Side-chain choices for a nanobody against a HEPN domain protein

The target was a HEPN domain-containing protein from Bacteroidales, and the sequence used here may represent just one domain of it.

Target sequence: MMKTKAIGNLDVAGALINKQEENSCTASIHCSYYAVLQYMKYTLAHTDKEPLTYEEQDEQSKGKSSHEYIIVQIKQRIDRPKAAQEFVQTLRELKDMRIDADYSSRQFTVEESLECKQQAEGLIAKLKTYFGNL

Starting binder, a 118-residue nanobody: QVQLQESGGGLVQAGGSLRLSCTTSGFTFSDASLSWFRQAPGEEREFVGRIYRSGSIIRYADSVKGRFTISRDNAKNTFYLQMNSLKTEDTAVYYCAAFDFDSRKEYWGQGTQVTVSS

Predicted complex (target, then binder):
Amino acid sequence: MMKTKAIGNLDVAGALINKQEENSCTASIHCSYYAVLQYMKYTLAHTDKEPLTYEEQDEQSKGKSSHEYIIVQIKQRIDRPKAAQEFVQTLRELKDMRIDADYSSRQFTVEESLECKQQAEGLIAKLKTYFGNL
Amino acid sequence: QVQLQESGGGLVQAGGSLRLSCTTSGFTFSDASLSWFRQAPGEEREFVGRIYRSGSIIRYADSVKGRFTISRDNAKNTFYLQMNSLKTEDTAVYYCAAFDFDSRKEYWGQGTQVTVSS
């Protein structure tokens, strides 16, 4: 269910970008970011590296930014410190682009939106690498 | 109160260079990104480029890639736009805008005129 939502969000991002309109491309940034977030939540729930159920994830993030809680939990479970740092840096950059797309006045081009989708796909591929192809 | 002030605009011949500065105050510099926008008379405002708060992500409009460079100086709370190989099509009022990722508010400067003569 969470994995299916993540994959579905990537598919929607692709469809929005294919419209080649600035508003659709800008909206696609939201979908690209949330695909990664949902895949991270799925990963935490199904990993053998100290799993966190979806209920535990929700309970532990109350009163704080739930996105940052999930990011930190993923970071802590990536074995190599440099790989963990690079993953989180790329992820936080994508999060900033999503906030930018959702709240600021600028529009994203087809090219920028494809780059964001590609970054999201790369982060999901890294999750599969770090966490045994979940 | 938040203030953004552009400087460095002026008249330059095609092929020349200019460096714009945007000095800022009234918000946490490290929590913000800077964008440069431009607007020619009778046209809609056009995105030029943005440097994100991480500093490692910089995005440019296709029309300026390879000719313009954005940078930031945290010690001076200042953002820069280095414009090289200027074309008459670059003639516009240039605005800096800061986006505060915590408040999700966008703040604008007053603009500086850049005029590129043939």

The site was a mostly helical surface of the target, including R92, E93, D96, M97, I99, D100, Y103, E112 and E115, together with a loop carrying R106, Q107 and F108. Numbering runs sequentially along each chain and follows no antibody convention.

All structures and binding outcomes described here were predicted by computation, and none came from an experiment. Each trial made one or two substitutions in the best design so far, called the reference, and was judged against it.

Trial 1. Y52L and I57L changed the binder's CDR2 loop. Y52 had rested against target D96, M97 and D100 and hydrogen-bonded to D100 and R106, while I57 touched target E93. The pair was predicted to be deleterious and was dropped. The variant could not be placed reliably on the target. Losing tyrosine's ring and hydroxyl was a plausible cause, although I57L may have contributed.

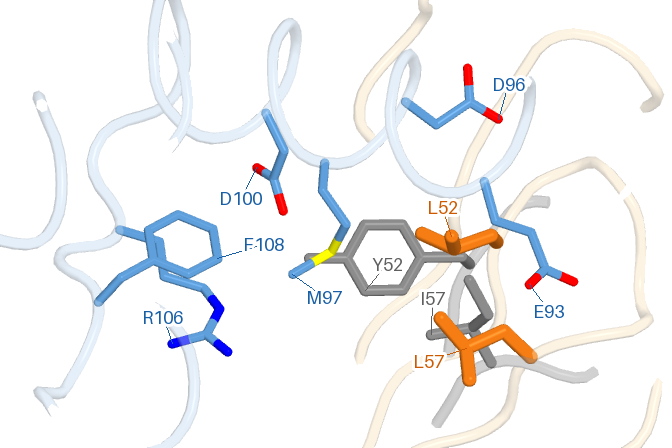
Y52L and I57L near target E93, D96, M97 and D100, with old side chains in gray, new ones in orange and target residues in blue. In every panel, a dashed line is a polar contact in that particular model; some don't hold up in repeat predictions, and the text doesn't count them.

Trial 2. S56Q replaced a CDR2 serine that hydrogen-bonded to target E93, and F101V replaced a CDR3 ring lying against target D96 and I99. Together they were predicted to be deleterious, so the reference stood. No dependable binding arrangement emerged. Valine may have covered too little surface, or glutamine may have fitted poorly in serine's place.

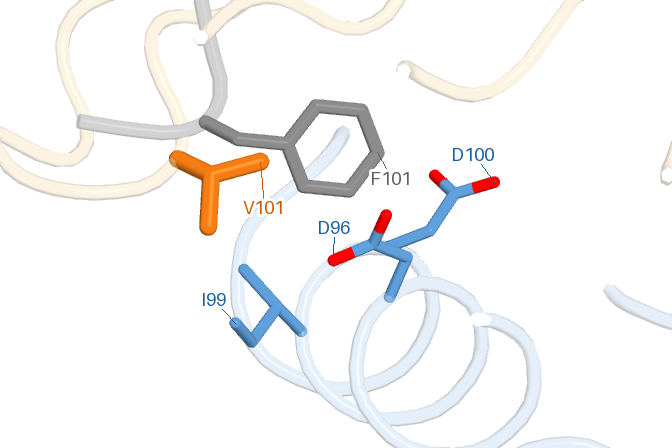
The binder's F101V beside target D96, I99 and D100.

Trial 3. R59K in CDR2 came with F99M in CDR3. R59 had formed a salt bridge with target E115, and F99 had contacted target I99, Y103 and S104. The predicted effect was neutral, and neither substitution was kept. Lysine preserved the bridge and methionine still met Y103 and S104, although the binder's K65 lost its bridge to target E111 and its R104 left target I99. Both replacements apparently did much the same job as the originals.

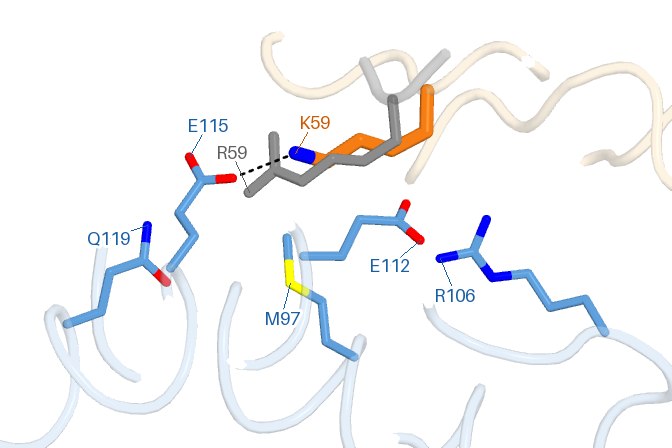
R59K on the binder, with target R106, E112 and E115.

Trial 4. R59Q and F99L altered the same two residues, the arginine paired with target E115 and the ring against target I99, Y103 and S104. This combination was predicted to be beneficial and became the reference. Q59 hydrogen-bonded to target R106, which the binder's Y52 released, and lay against target E112. L99 settled on target I99 and D100. A neutral amide may have suited the neighborhood of positively charged R106, but the gain could not be assigned to either substitution alone.

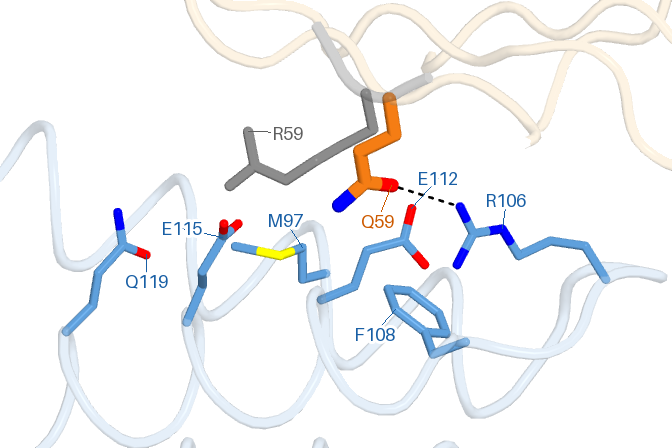
R59Q among target R106, F108, E112 and E115.

Trial 5. Q59T shortened the binder side chain that reached target R106 and E112. It was predicted to be strongly deleterious, and glutamine stayed. With no trustworthy model of the complex, the reason had to be inferred: threonine is also polar, but it branches near the backbone and probably could not span the same distance.

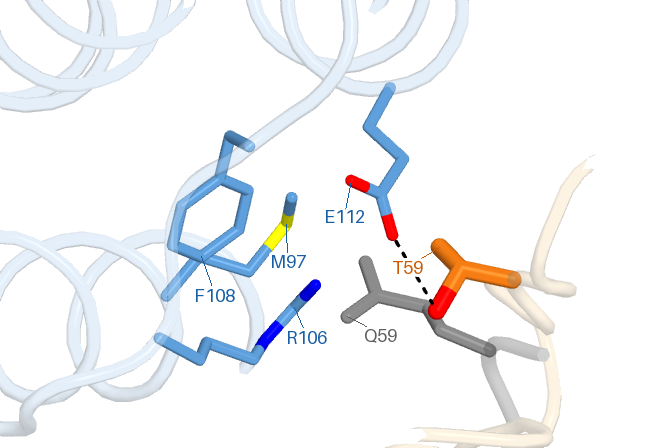
Q59T alongside target M97, R106, F108 and E112.

Trial 6. R53G removed a CDR2 side chain that leaned on target D96 and formed a salt bridge with it. The substitution was predicted to be deleterious and was set aside. Glycine made no lasting contact, and the binder's neighboring S54 lost its hydrogen bond and packing with target E93. Besides costing the bridge, glycine may have loosened this stretch of the loop.

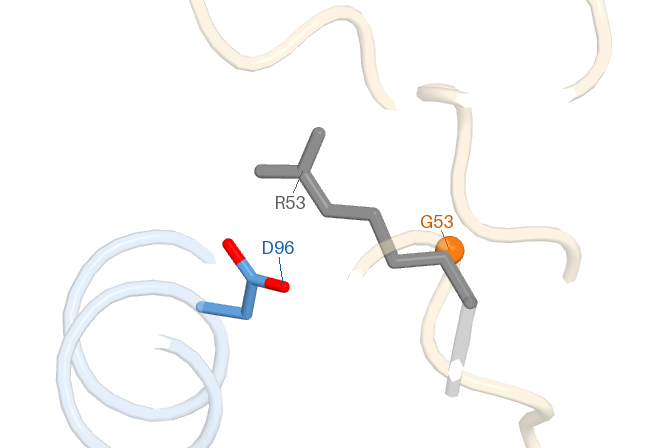
The binder's R53G next to target D96.

Trial 7. R53Y put an aromatic ring in place of the same arginine, the partner of target D96. The predicted effect was strongly deleterious, leaving the reference unchanged. The variant found no convincing position on the target. Because tyrosine fared worse than glycine, lost charge seemed an incomplete explanation, and the rigid ring may have been hard to accommodate against the helix.

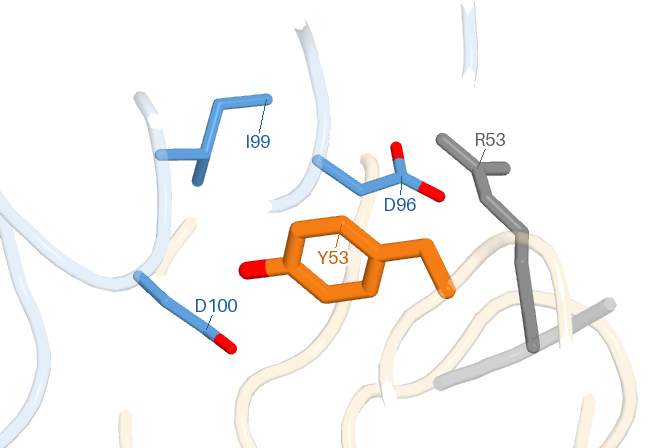
R53Y laid onto the earlier design's pose, with target D96, I99 and D100.

Trial 8. R53Q and F101L exchanged the arginine bridging to target D96 and the phenylalanine covering target D96 and I99. Predicted to be beneficial, the pair was carried forward, and the binder shifted on the site. Q53 hydrogen-bonded to target D96 and the backbone of R92, and engaged E93 through packing and its own backbone. L101 lay against target R92 and D96. In CDR1, D31 gained a salt bridge to target R92 and S33 a hydrogen bond to target D96, while a few contacts lapsed, including framework F37 with target R106. The two smaller side chains may together have let the binder's loops sit closer to the helix.

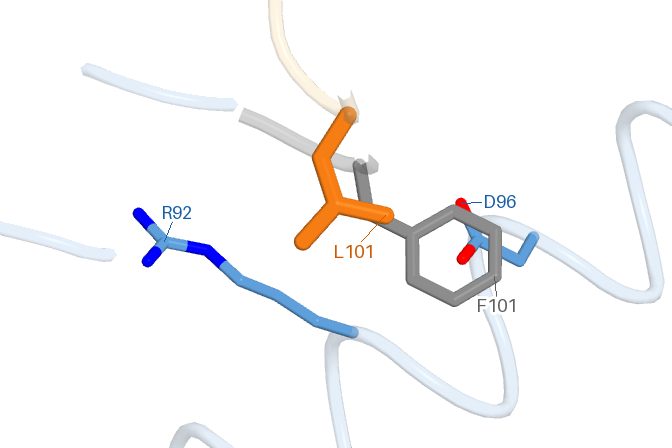
F101L with target R92 and D96, the old binder laid onto the new pose.

Trial 9. S30A changed a CDR1 residue that only grazed target Q89, and L101I rearranged the side chain resting on target R92 and D96. These substitutions were predicted to be deleterious and were not retained. A30 still just brushed Q89, while I101 touched target E68 and R92 but no longer D96. The binder's Q53 also lost its bond to the R92 backbone. Isoleucine's earlier branch point may have disturbed the fit, though an effect of S30A could not be excluded.

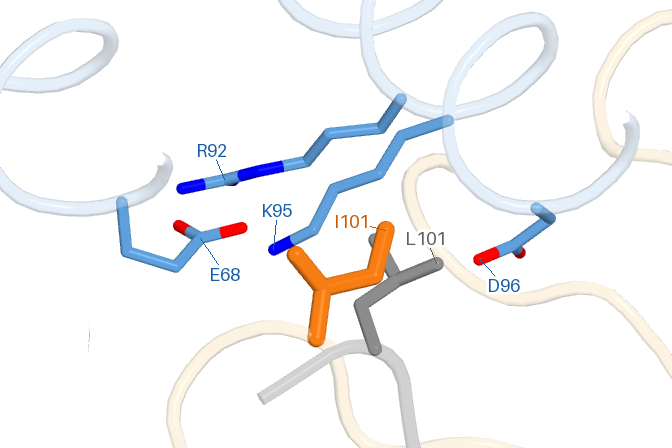
L101I near target E68, R92, K95 and D96.

Trial 10. Q53N and Q59Y replaced both CDR2 glutamines. Q53 had engaged target R92, E93 and D96, while Q59 by now hydrogen-bonded to target R106 and the Q107 backbone and lay against F108. The pair was predicted to be strongly deleterious, so both glutamines remained. The complex was too uncertain to read contacts from. A shorter amide at 53, a bulky ring at 59, or both could have disrupted these hydrogen bonds.

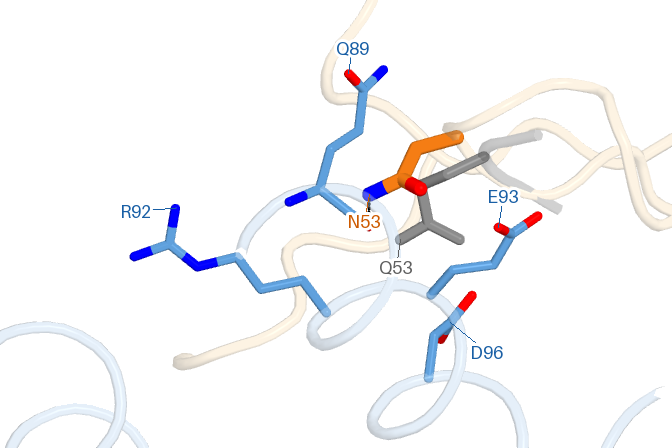
Q53N beside target Q89, R92, E93 and D96.

Trial 11. Y52R and I58Y altered adjacent CDR2 residues. Y52 had spread across target E93, D96, M97, D100 and F108, with a hydrogen bond to D100, whereas I58 scarcely reached target E112. A strongly deleterious effect was predicted, and the variant was discarded. It had no reliable docked arrangement. Arginine's charge might seem a match for this acidic patch, but it probably could not replace a flat ring against M97 and F108. Added bulk at 58 was another possible cause.

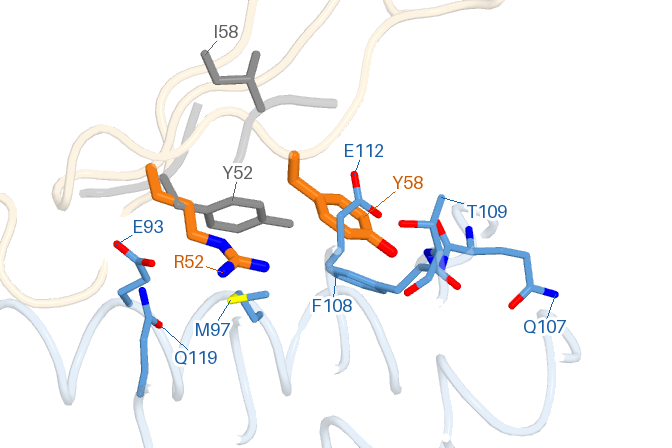
Y52R and I58Y laid onto the earlier design's pose, near target E93, M97, F108 and E112.

Trial 12. S33D replaced the CDR1 serine bonded to target D96, and I57T replaced an isoleucine nestled against target M97, E112 and E115. The two were predicted to be strongly deleterious, and the reference was kept. No credible complex was obtained. Aspartate could have been repelled by D96, and threonine offered less nonpolar surface to M97, but their shares of the loss were unknown.

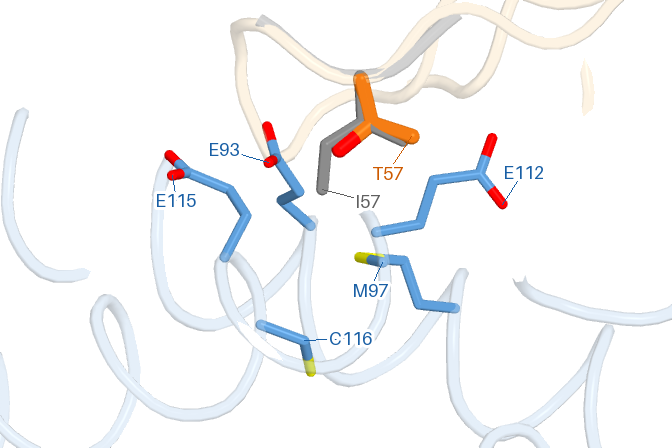
I57T laid onto the earlier design's pose, with target M97, E112 and E115.

Trial 13. Q59R restored arginine where glutamine had contacted target R106, Q107 and F108, and R104P changed a CDR3 residue that had no persistent target contact in the reference. The combination was predicted to be deleterious and was not adopted. The binder moved, with R59 bridging to target E112 and E115 and P104 touching target Y103, while the binder's D31 lost its bridge to target R92. The new salt bridges apparently did not repay what was lost, though proline may also have constrained CDR3 unfavorably.

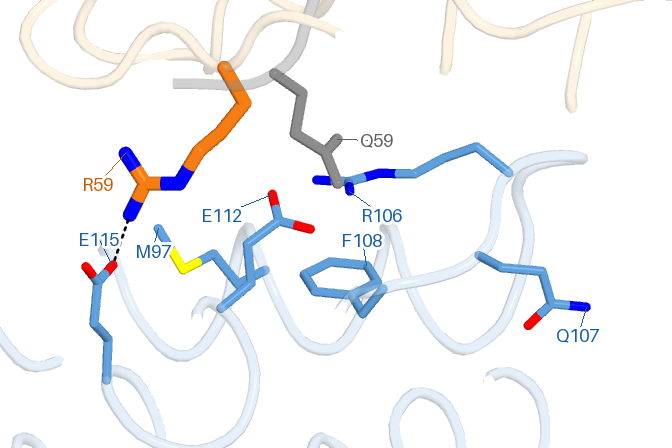
Q59R among target R106, Q107, F108, E112 and E115.

Trial 14. Q59S placed a small hydroxyl side chain where glutamine had met the target loop from R106 to F108. This was predicted to be strongly deleterious, and Q59 was retained. The variant's placement was unresolved, but the result matched that of threonine, suggesting that polarity without length was insufficient here.

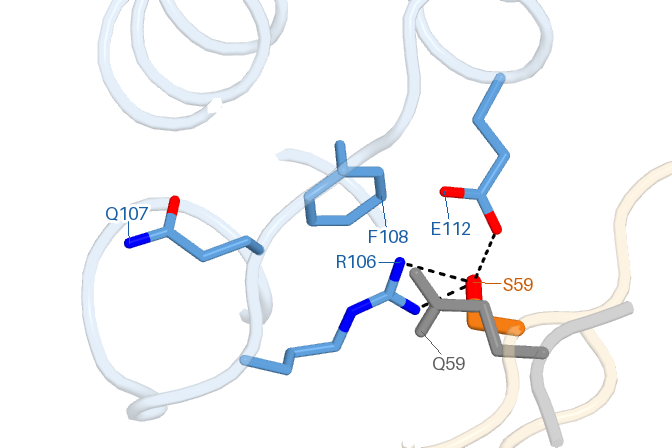
Q59S facing target R106, Q107, F108 and E112.

Trial 15. Q53N, now on its own, took one methylene from the binder residue contacting target R92, E93 and D96. That small difference was predicted to be strongly deleterious, so glutamine stayed. No well-defined complex resulted, and the likeliest explanation was an amide no longer positioned to meet its partners. Q53N could therefore have accounted for trial 10 by itself, leaving the effect of Q59Y unsettled.

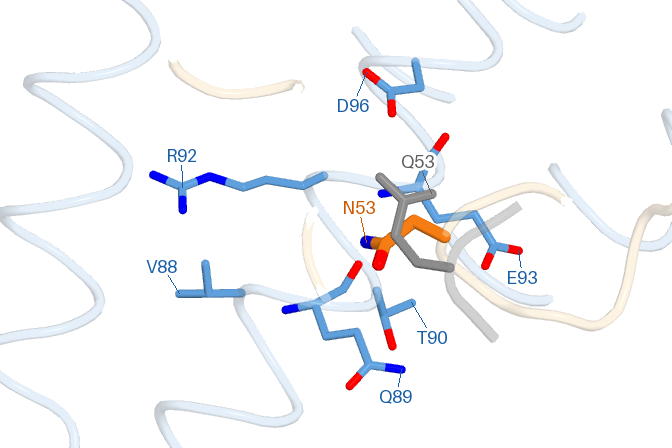
Q53N laid onto the earlier design's pose, near target Q89, R92, E93 and D96.

Trial 16. R50K swapped one positive CDR2 residue for another. The arginine had packed and formed a salt bridge with target D100, while sitting near the like charge of target R106. The substitution was predicted to be strongly beneficial and gave the new reference. K50 bridged to both D96 and D100, although R106 remained close. The binder's L101 gained contact with target K95, while Y52, Q53 and I57 gave up some contacts. Lysine's compact charged tip probably fitted between the two aspartates better than arginine's broad guanidinium group.

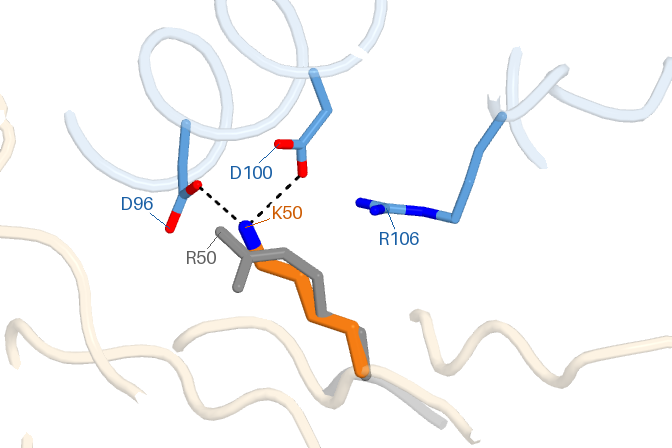
R50K with target D96, D100 and R106.

Trial 17. S33L replaced the serine hydrogen-bonded to target D96, and L101I replaced a leucine spanning target R92, K95, D96 and I99. The predicted outcome was strongly deleterious, and neither was kept. In a shifted complex, L33 pressed on target D96 and D100, and I101 touched only I99. Salt bridges from binder K50 to target D96 and from binder D31 to target R92 disappeared. Leucine at 33 may have crowded the aspartates, while isoleucine again seemed a poorer shape at 101, though neither was tested alone.

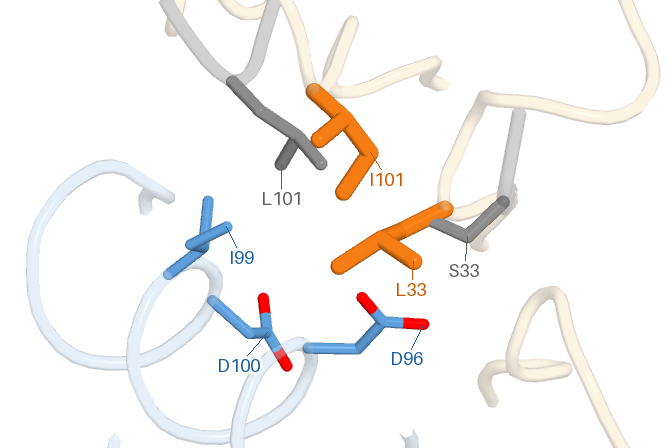
L101I and S33L with target D96, I99 and D100, the old binder laid onto the new pose.

Trial 18. K50R returned arginine to the position bridging target D96 and D100, and I57F enlarged a residue touching target M97 and E115. The pair was predicted to be strongly deleterious and was rejected. R50 bridged only to D100. F57 spread over target E93, M97, E112, E115 and Q119, but the binder's Y52 lost target F108 and its framework F47 lost target R106. Given trial 16, the return to arginine probably explained much of the decline, and phenylalanine's own effect remained unclear.

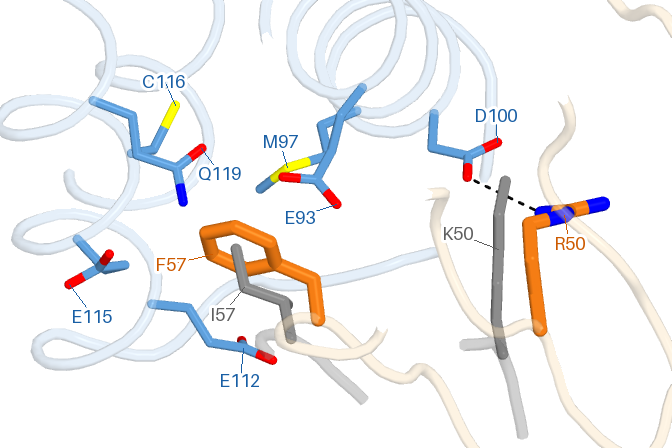
I57F and K50R near target E93, M97, D100, E112 and E115.

The best design overall was the variant from trial 16. It carried R50K, R53Q, R59Q, F99L and F101L, which together were predicted to be strongly beneficial relative to the start, and its interface was modelled with confidence.

Final sequence: QVQLQESGGGLVQAGGSLRLSCTTSGFTFSDASLSWFRQAPGEEREFVGKIYQSGSIIQYADSVKGRFTISRDNAKNTFYLQMNSLKTEDTAVYYCAALDLDSRKEYWGQGTQVTVSS

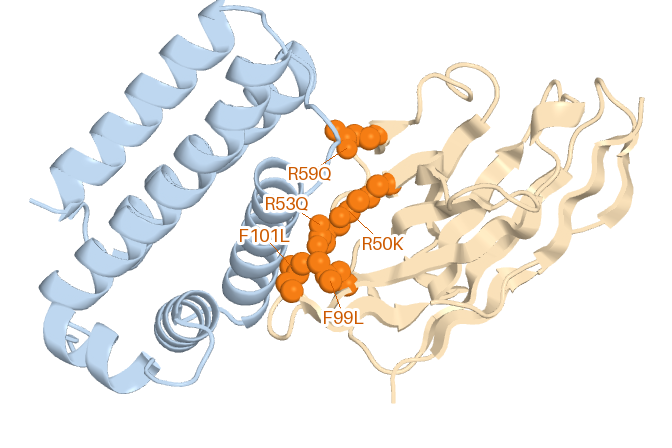
The whole final complex, with the target in pale blue, the binder in pale orange and side chains that differ from the start as orange spheres.

Against this target, the predictions favored a binder whose CDR2 closely matched the acidic helix face of E93, D96 and D100. The clearest preferences were lysine at binder position 50, reaching both aspartates, and glutamine at 53 and 59, long enough to hydrogen-bond to the helix and to the target's R106 loop respectively. Evidence from paired substitutions also supported keeping tyrosine at 52 against target M97 and F108, isoleucine at 57, a small serine at 33 beside target D96, and leucine at 101 along the helix. The binder's D31 added a salt bridge to target R92, whereas its L99 had no clear contact in the final model.

The predictions disfavored short polar residues at binder position 59, glycine, tyrosine or asparagine at 53, and arginine at 50. More tentatively, they argued against an acidic or bulky residue at 33 and against valine or isoleucine at 101. Reach and shape appeared to matter as much as chemical class, since swaps as modest as arginine to lysine and glutamine to asparagine produced large changes in predicted binding.